# A nanobody against a Chitinophagaceae beta flower protein

The target was a 4-fold beta flower domain-containing protein from Chitinophagaceae, and the binder was a nanobody (VHH).

Target sequence: MTPILDQHGLTVAYLHLNIILNTEQDRVLGLVLGNCVYGATDSPVGKFFKDTFRNMRGEIVAELANTTSPLRPSNEPLILQQAWQKLTGVKNHLCTWIEEKKHWSGDEFASFLHYHEDAAVAV

Starting nanobody: EVQLVESGGGLVQPGGSLTLSCAASGFTFSDYSLAWYRQAPGKKRELVAYITTEGSTLYMKSVKGRFTISRDNAKNSVYLQMNSLRAEDTAVYYCAAGRLVFEPDYWGQGTLVTVSS

Computed backbone of the complex, before any changes:
Amino acid sequence: MTPILDQHGLTVAYLHLNIILNTEQDRVLGLVLGNCVYGATDSPVGKFFKDTFRNMRGEIVAELANTTSPLRPSNEPLILQQAWQKLTGVKNHLCTWIEEKKHWSGDEFASFLHYHEDAAVAV
Amino acid sequence: EVQLVESGGGLVQPGGSLTLSCAASGFTFSDYSLAWYRQAPGKKRELVAYITTEGSTLYMKSVKGRFTISRDNAKNSVYLQMNSLRAEDTAVYYCAAGRLVFEPDYWGQGTLVTVSS
């Protein structure tokens, strides 16, 4: 399991295999399928490759920590059930090309995944 | 060369039992999650059971409590114990292996299970 870090080096989530977990490691926030990132919605919100999460404009939103823990979620069966439910809800599997920009977007990771109450996030 | 070879399929009566086996070669078995998928004629292939490298399991709702996935890393093998079989369990069953969840890297050829009175 690997911490997902914001631009300030703060852990904002965890990556377990291709599952994005909250900071408590007890809830699935999203999936990485191929290079596409899925959050709260049924369509991609960005891409993940080279240990970097990018929005659809190619701006950096988060990156993996340099160290990976062999620890697994304490209730992995529940995490797998949530991931499977999210997979069955995915409707758009198109993973469009993006330009790799060198700068950070400044967006919060939760907003990038569409987890705040009424935010509209440009694609 | 990577191989996944399923065996143990056949004809069984409703309420019966069957054990599927899958022997793997050509990759480091302990680094891969294993799964059984099935596909009935005219239907989409669906995940039946899944087991992680650490032994955590997931089952589709209709088979939970009846089917058991297990793995033996010493034998490079994954198993599906199927109990209380029903006609709707009739399908070709596929073994699959992947490093990532629900994204198989490798597939077996399939073994047919027919549940019929």

The starting design sat across a target helix and the neighboring strands and loops. In the binder's CDR2, Tyr50, Thr52 and Leu58 gathered around target Leu80, while Ser56 hydrogen-bonded to target Glu76. Framework residues Leu47 and Met60 rested on target Trp84. CDR3, from Leu100 to Glu103, reached both the helix and the target segments around Asn18 and Leu33. Residues are numbered sequentially along each chain, without an antibody numbering scheme.

All structures here were computed, so every effect on binding is a prediction rather than a measurement. A script chose the replacements, making each mutant from the best nanobody so far, called the template.

## 1. L58T and L100T

Binder Leu58 lay against target Leu80, Gln81 and Trp84, and binder Leu100 against target Asn18. With threonine at both positions, computed binding went down sharply. No reliable pose emerged. Lost hydrophobic cover on the helix was a plausible cause, although the two replacements were not separated.

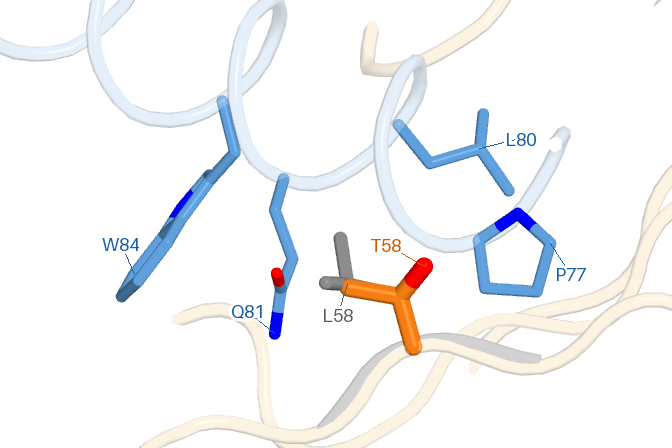
L58T overlaid on the template's pose near target Leu80, Gln81 and Trp84, with the old side chain gray, the new one orange and target residues blue. Here and below, any dashes link polar atoms that lie close in one sampled model; only those that persist from model to model count as bonds in the text.

## 2. F102S and E103D

In CDR3, Phe102 contacted target Ala83, Trp84 and Leu87, while Glu103 touched target Leu33 and hydrogen-bonded to the Gly34 backbone. The predicted effect was strongly negative, and the mutant could not be placed with confidence. Serine probably left the hydrophobic patch uncovered, and aspartate may have been too short to reach the backbone.

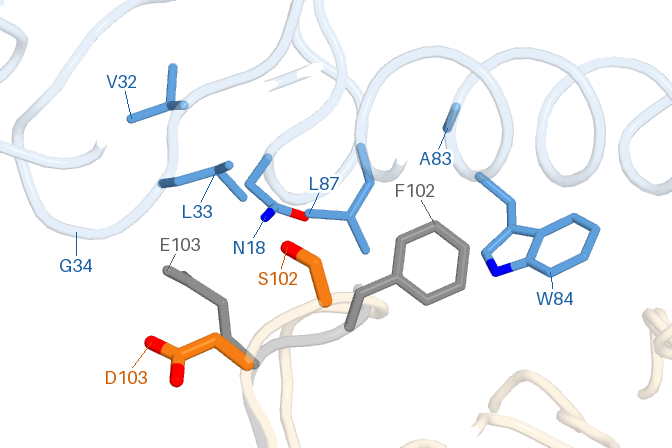
F102S and E103D overlaid on the template's pose near target Leu33, Gly34 and Trp84.

## 3. E54G and V101I

Binder Glu54 leaned on target Arg72. Binder Val101 touched target Leu17, Ile19 and Leu80 and made a backbone hydrogen bond to Asn18. Computed binding went up, and this mutant became the template.

Ile101 kept the backbone bond and the Ile19 contact, Gly54 only grazed Arg72, and binder Ser56 gained contact with target Pro77. Glycine may have let CDR2 settle differently, or isoleucine may have fitted Ile19 better, but neither could be credited alone.

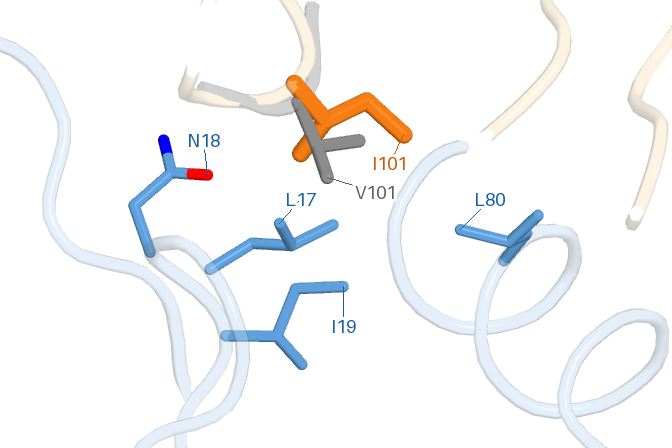
V101I beside target Leu17, Asn18, Ile19 and Leu80.

## 4. R99T and F102I

Binder Arg99 only brushed target Leu17, whereas binder Phe102 covered the target's Ala83, Trp84 and Leu87. The mutant was far inferior by the score and had no dependable pose. Isoleucine preserved hydrophobicity but perhaps could not match a broad, flat ring. Losing the arginine may also have mattered.

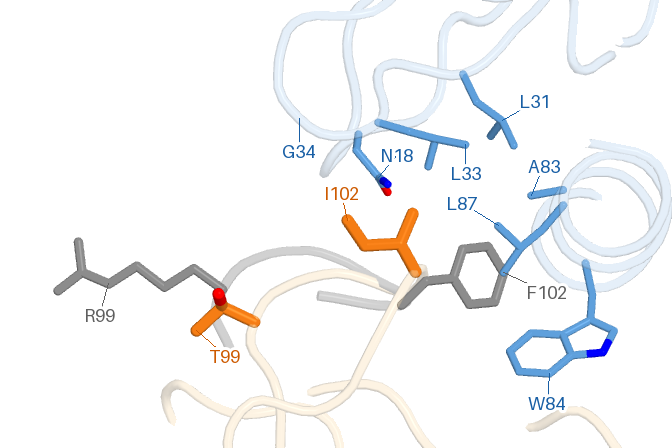
F102I and R99T with target Leu33, Ala83, Trp84 and Leu87.

## 5. S56M and L100S

The binder's Ser56 hydrogen-bonded to target Glu76 and touched Pro77, and its Leu100 now met target Leu17 and Asn18. Computed binding fell steeply, leaving the pose uncertain. Methionine had no hydroxyl to offer the carboxylate, and serine at 100 presumably gave the target loop less surface to rest on.

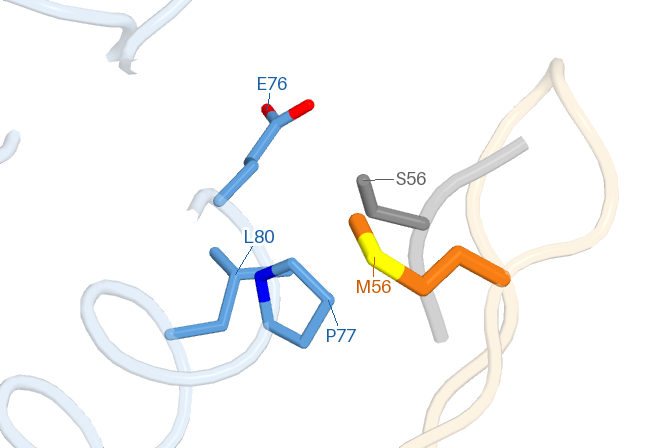
S56M beside target Glu76, Pro77 and Leu80.

## 6. L58M and F102I

Binder Leu58 and Phe102 both pressed on the target helix and shared Trp84. Replacing them had a large negative predicted effect, with no convincing placement. Since both new side chains were nonpolar, the helix seemed to require particular shapes as well as hydrophobicity.

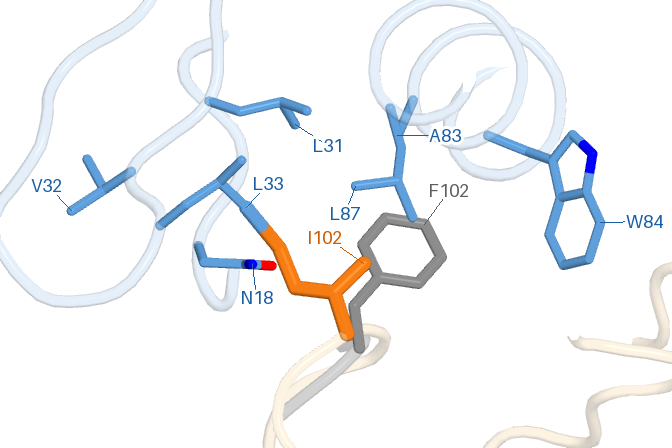
F102I near target Ala83, Trp84 and Leu87.

## 7. T52L and F102P

In the template, Thr52 hydrogen-bonded to target Glu76 and touched Leu80, while Phe102 occupied the patch around target Trp84. By the score, the mutant was much inferior. Its pose was unresolved. Leucine removed a hydrogen-bond donor, and proline removed the aromatic ring and may have distorted CDR3.

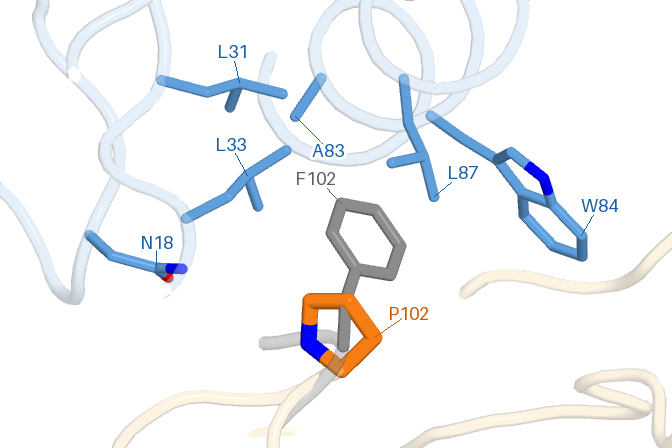
F102P overlaid on the template's pose near target Ala83, Trp84 and Leu87.

## 8. L34M and L100T

Binder Leu34, in CDR1, made no lasting target contact, and binder Leu100 lay against target Leu17 and Asn18. Computed binding went up greatly, and both replacements joined E54G and V101I in the template.

Met34 likewise stayed off the interface, Thr100 kept only the Asn18 contact, and binder Tyr50 again packed against target Leu80, as it had at the start. These contacts did not readily explain so large a gain. Methionine may have adjusted the nanobody's core, or threonine the shape of CDR3. L100T had also appeared in mutant 1, which cast suspicion on L58T there, although the backgrounds differed.

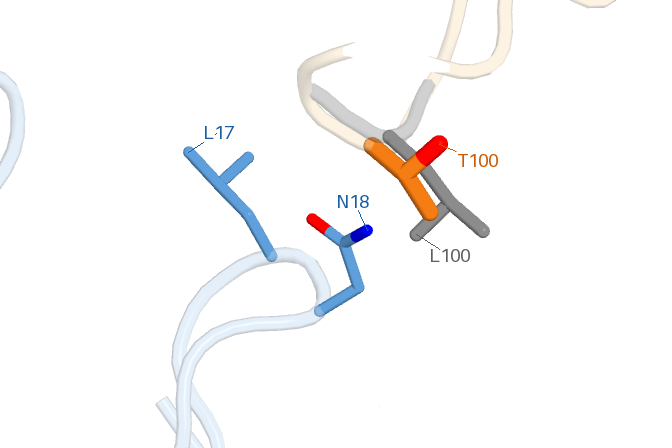
L100T beside target Leu17 and Asn18.

## 9. T52R and G54E

Binder Thr52 sat against target Glu76 and Leu80, hydrogen-bonding to the former, and binder Gly54 skimmed target Arg72. The predicted effect was heavily negative. No trustworthy pose was found, even though each new charge was opposite to a nearby target charge. Arginine was possibly too long for the space that threonine had filled.

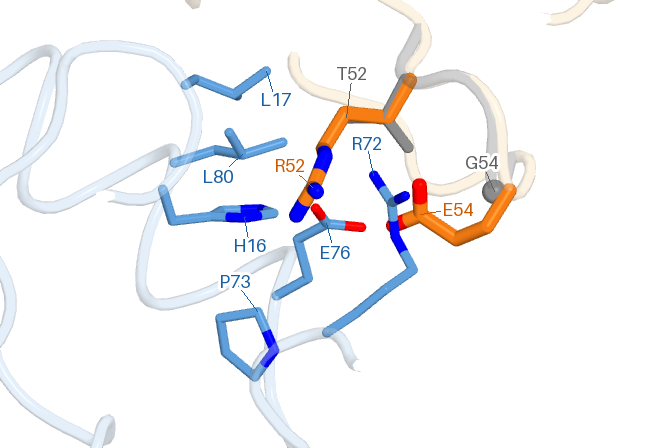
T52R and G54E overlaid on the template's pose near target Arg72, Glu76 and Leu80.

## 10. Y50V and E103M

The binder's Tyr50 touched target Leu80, and its Glu103 engaged target Leu33 and the Gly34 backbone. Computed binding dropped a long way. Met103 still touched Leu33 but lacked the hydrogen bond, Val50 made no stable contact, and binder Thr52 lost its packing against target Glu76. Both the shorter reach at 50 and the missing acceptor at 103 probably contributed.

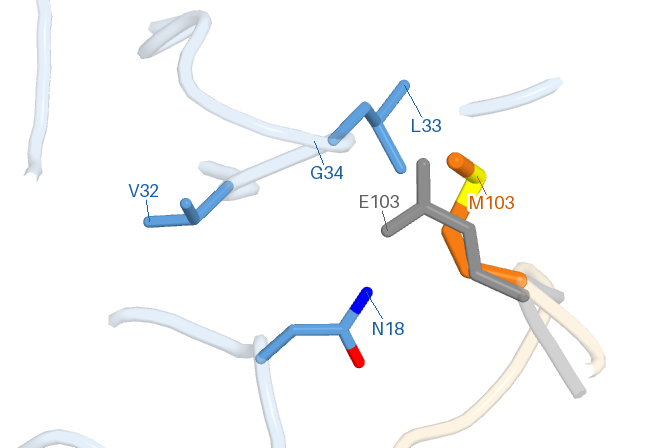
E103M beside target Leu33 and Gly34.

## 11. S56M and T100G

Binder Ser56 supplied a hydrogen bond to target Glu76, and binder Thr100 rested on target Asn18. This pair proved far inferior by the score and gave no clear binding geometry. A second loss involving S56M suggested that the small hydroxyl mattered, though glycine could also have loosened CDR3.

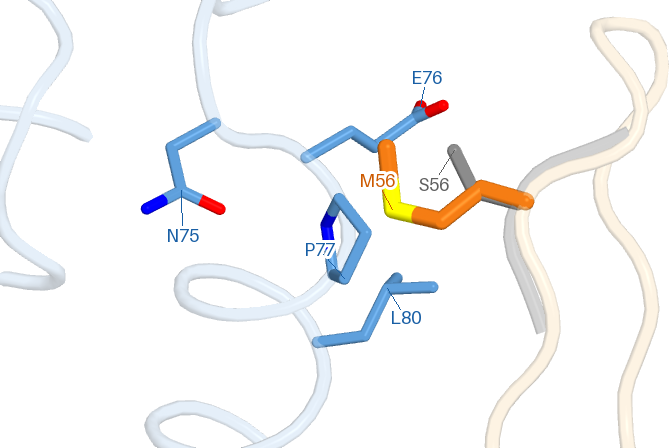
S56M overlaid on the template's pose near target Glu76 and Pro77.

## 12. T52W and I101H

Binder Thr52 bridged target Glu76 and Leu80, while binder Ile101 touched target Ile19 and made a backbone hydrogen bond to Asn18. Computed binding went down markedly, and the model offered no firm pose. Tryptophan may have crowded the helix, and polar histidine may have suited Ile19 poorly.

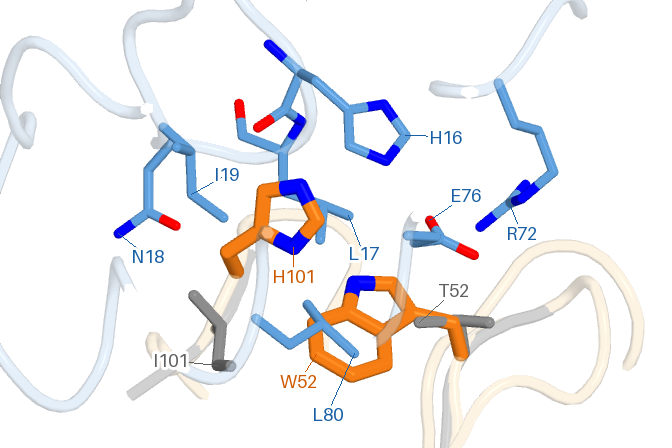
I101H and T52W overlaid on the template's pose near target Asn18, Ile19, Glu76 and Leu80.

## 13. S33Y and F102E

Ser33 of the binder lightly touched target Leu17, and Phe102 lay on the target's Ala83, Trp84 and Leu87. A strongly negative predicted effect followed, without a credible pose. Burying glutamate against that nonpolar patch would probably be costly, and tyrosine may have been too large for position 33.

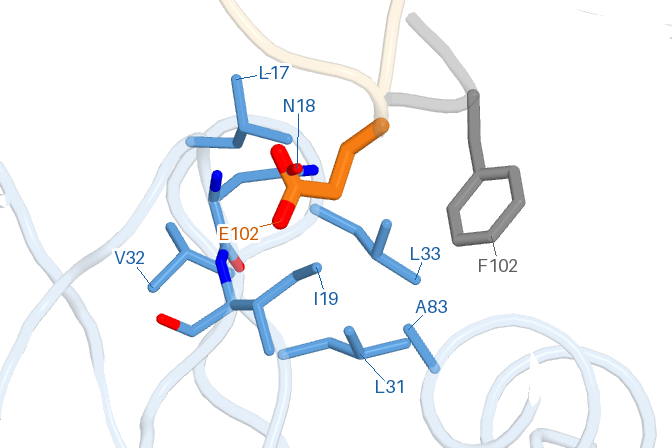
F102E overlaid on the template's pose near target Leu31, Leu33 and Ala83.

## 14. T53N and E103Y

Binder Thr53 hydrogen-bonded to target Arg72, and binder Glu103 held target Leu33 and Gly34. The score placed the mutant far below the template.

Asn53 preserved its bond, but Tyr103 found no steady partner. Although binder Ile101 gained target Leu17, binder Tyr50 and Leu58 lost target Leu80, and binder Thr52 lost its bond to target Glu76. Losing the anchor at 103 may have shifted the whole nanobody.

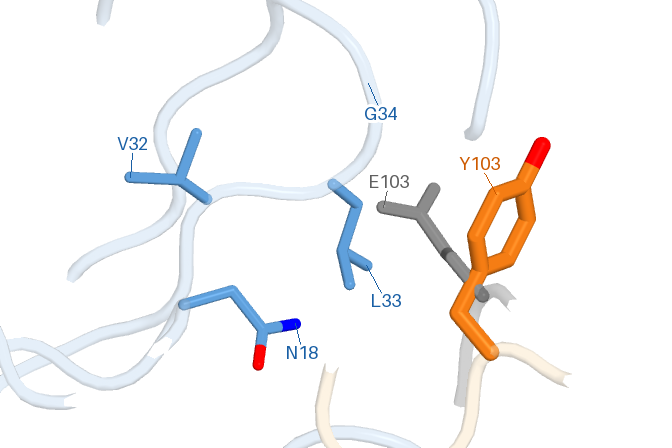
E103Y near target Val32, Leu33 and Gly34.

## 15. T52Y and E103H

The binder's Thr52 and Glu103 formed hydrogen bonds to target Glu76 and Gly34, respectively. With aromatic rings in their places, computed binding declined sharply. The complex could not be modeled reliably, perhaps because neither ring could reproduce the original bonding geometry.

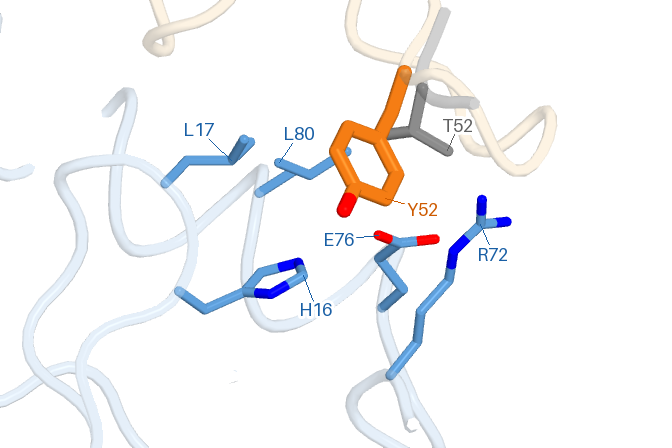
T52Y near target Arg72, Glu76 and Leu80.

## 16. T52K and S56N

Binder Thr52 and Ser56 both hydrogen-bonded to target Glu76. The predicted effect was large and negative, and the placement was doubtful. Lysine and asparagine can both donate hydrogen bonds, so the short reach of the original hydroxyls was likely important.

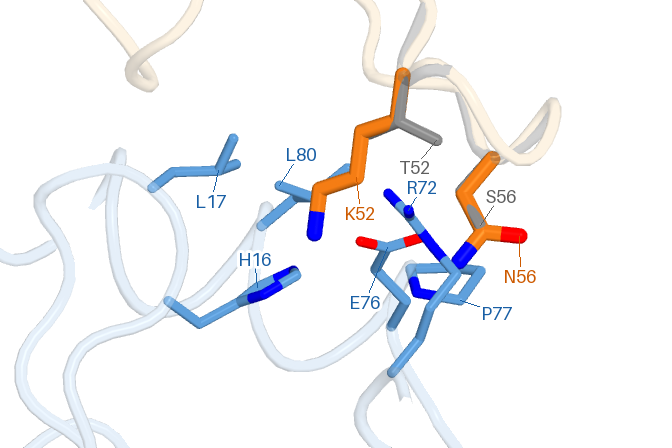
T52K and S56N overlaid on the template's pose near target Glu76, Pro77 and Leu80.

## 17. T52N and T100I

Besides its hydrogen bond, binder Thr52 packed against target Glu76 and Leu80, and binder Thr100 contacted target Asn18. The mutant came out greatly inferior by the score.

Asn52 kept the bond to Glu76 but lost the packing, and binder Ser56 lost target Pro77. Ile100 touched both Leu17 and Asn18, as leucine once had. A hydrogen bond alone seemed insufficient at 52, though a larger nonpolar residue at 100 may have shared the blame.

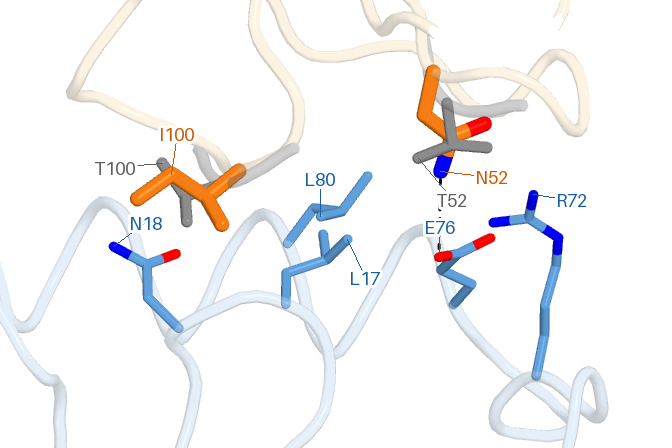
T52N and T100I with target Leu17, Asn18, Glu76 and Leu80.

## 18. G54H and F102V

Binder Gly54 scarcely reached target Arg72, while binder Phe102 spanned target Ala83, Trp84 and Leu87. Computed binding went far down, and no pose was well supported. Valine was probably too small for the patch, and histidine may have constrained the CDR2 turn.

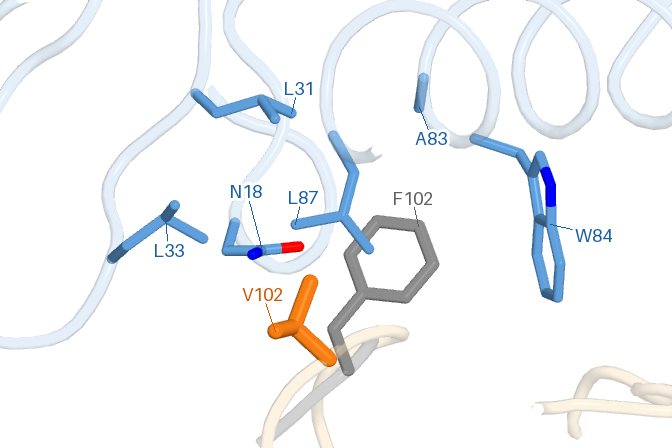
F102V near target Ala83, Trp84 and Leu87.

## 19. S33A and Y59L

Binder Ser33 and Tyr59 made only glancing contacts, with target Leu17 and Trp84 respectively. The predicted effect was severely negative. Neither new residue touched the target consistently, and binder Ile101 gained target Leu80. The contacts did not explain the loss, which may have reflected weaker support for the binding loops.

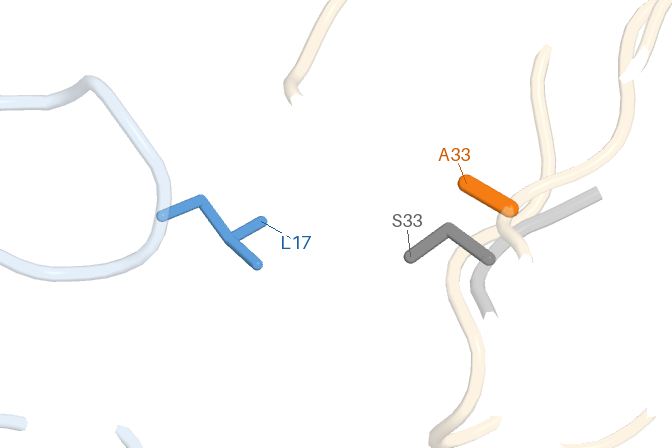
S33A near target Leu17.

## The resulting design and the target's preferences

The best design was mutant 8, carrying L34M, E54G, L100T and V101I. It was far superior to the start by the score, and its interface was predicted with confidence.

Final nanobody: EVQLVESGGGLVQPGGSLTLSCAASGFTFSDYSMAWYRQAPGKKRELVAYITTGGSTLYMKSVKGRFTISRDNAKNSVYLQMNSLRAEDTAVYYCAAGRTIFEPDYWGQGTLVTVSS

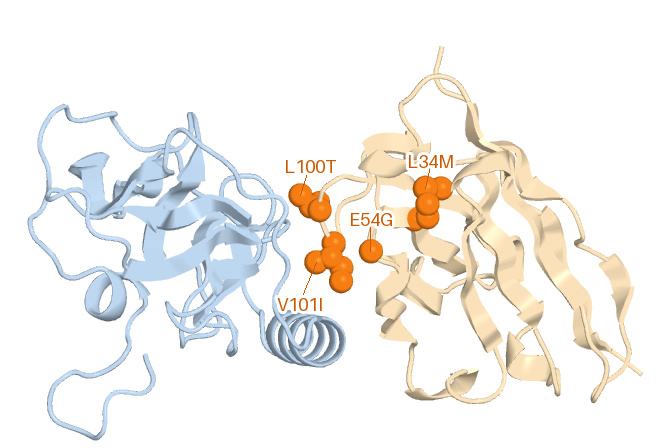
The final complex, with the target pale blue, the binder pale orange and side chains that differ from the start as orange spheres.

The predictions favored well-shaped hydrophobic cover for the target helix. Binder Phe102 covered target Ala83, Trp84 and Leu87, binder Tyr50 and Leu58 met target Leu80, and binder Leu47, Leu58 and Met60 surrounded target Trp84. They also favored precisely sized polar anchors: the small hydroxyls of binder Thr52 and Ser56 for target Glu76, and glutamate at 103 for the target's Gly34 backbone. Binder Thr53 added a hydrogen bond to target Arg72. Against target Asn18 and Ile19, the preferred design used beta-branched Thr100 and Ile101, which arrived with binder Met34 and Gly54 respectively.

The predictions disfavored mutants that removed the ring at 102, enlarged 52 or 56, or replaced Tyr50, Leu58 or Glu103. Even the peripheral binder pair Ser33 and Tyr59 was sensitive to change. Because replacements always came in pairs, these preferences were best supported at 52, 102 and 103, where several different substitutions all accompanied large losses in computed binding.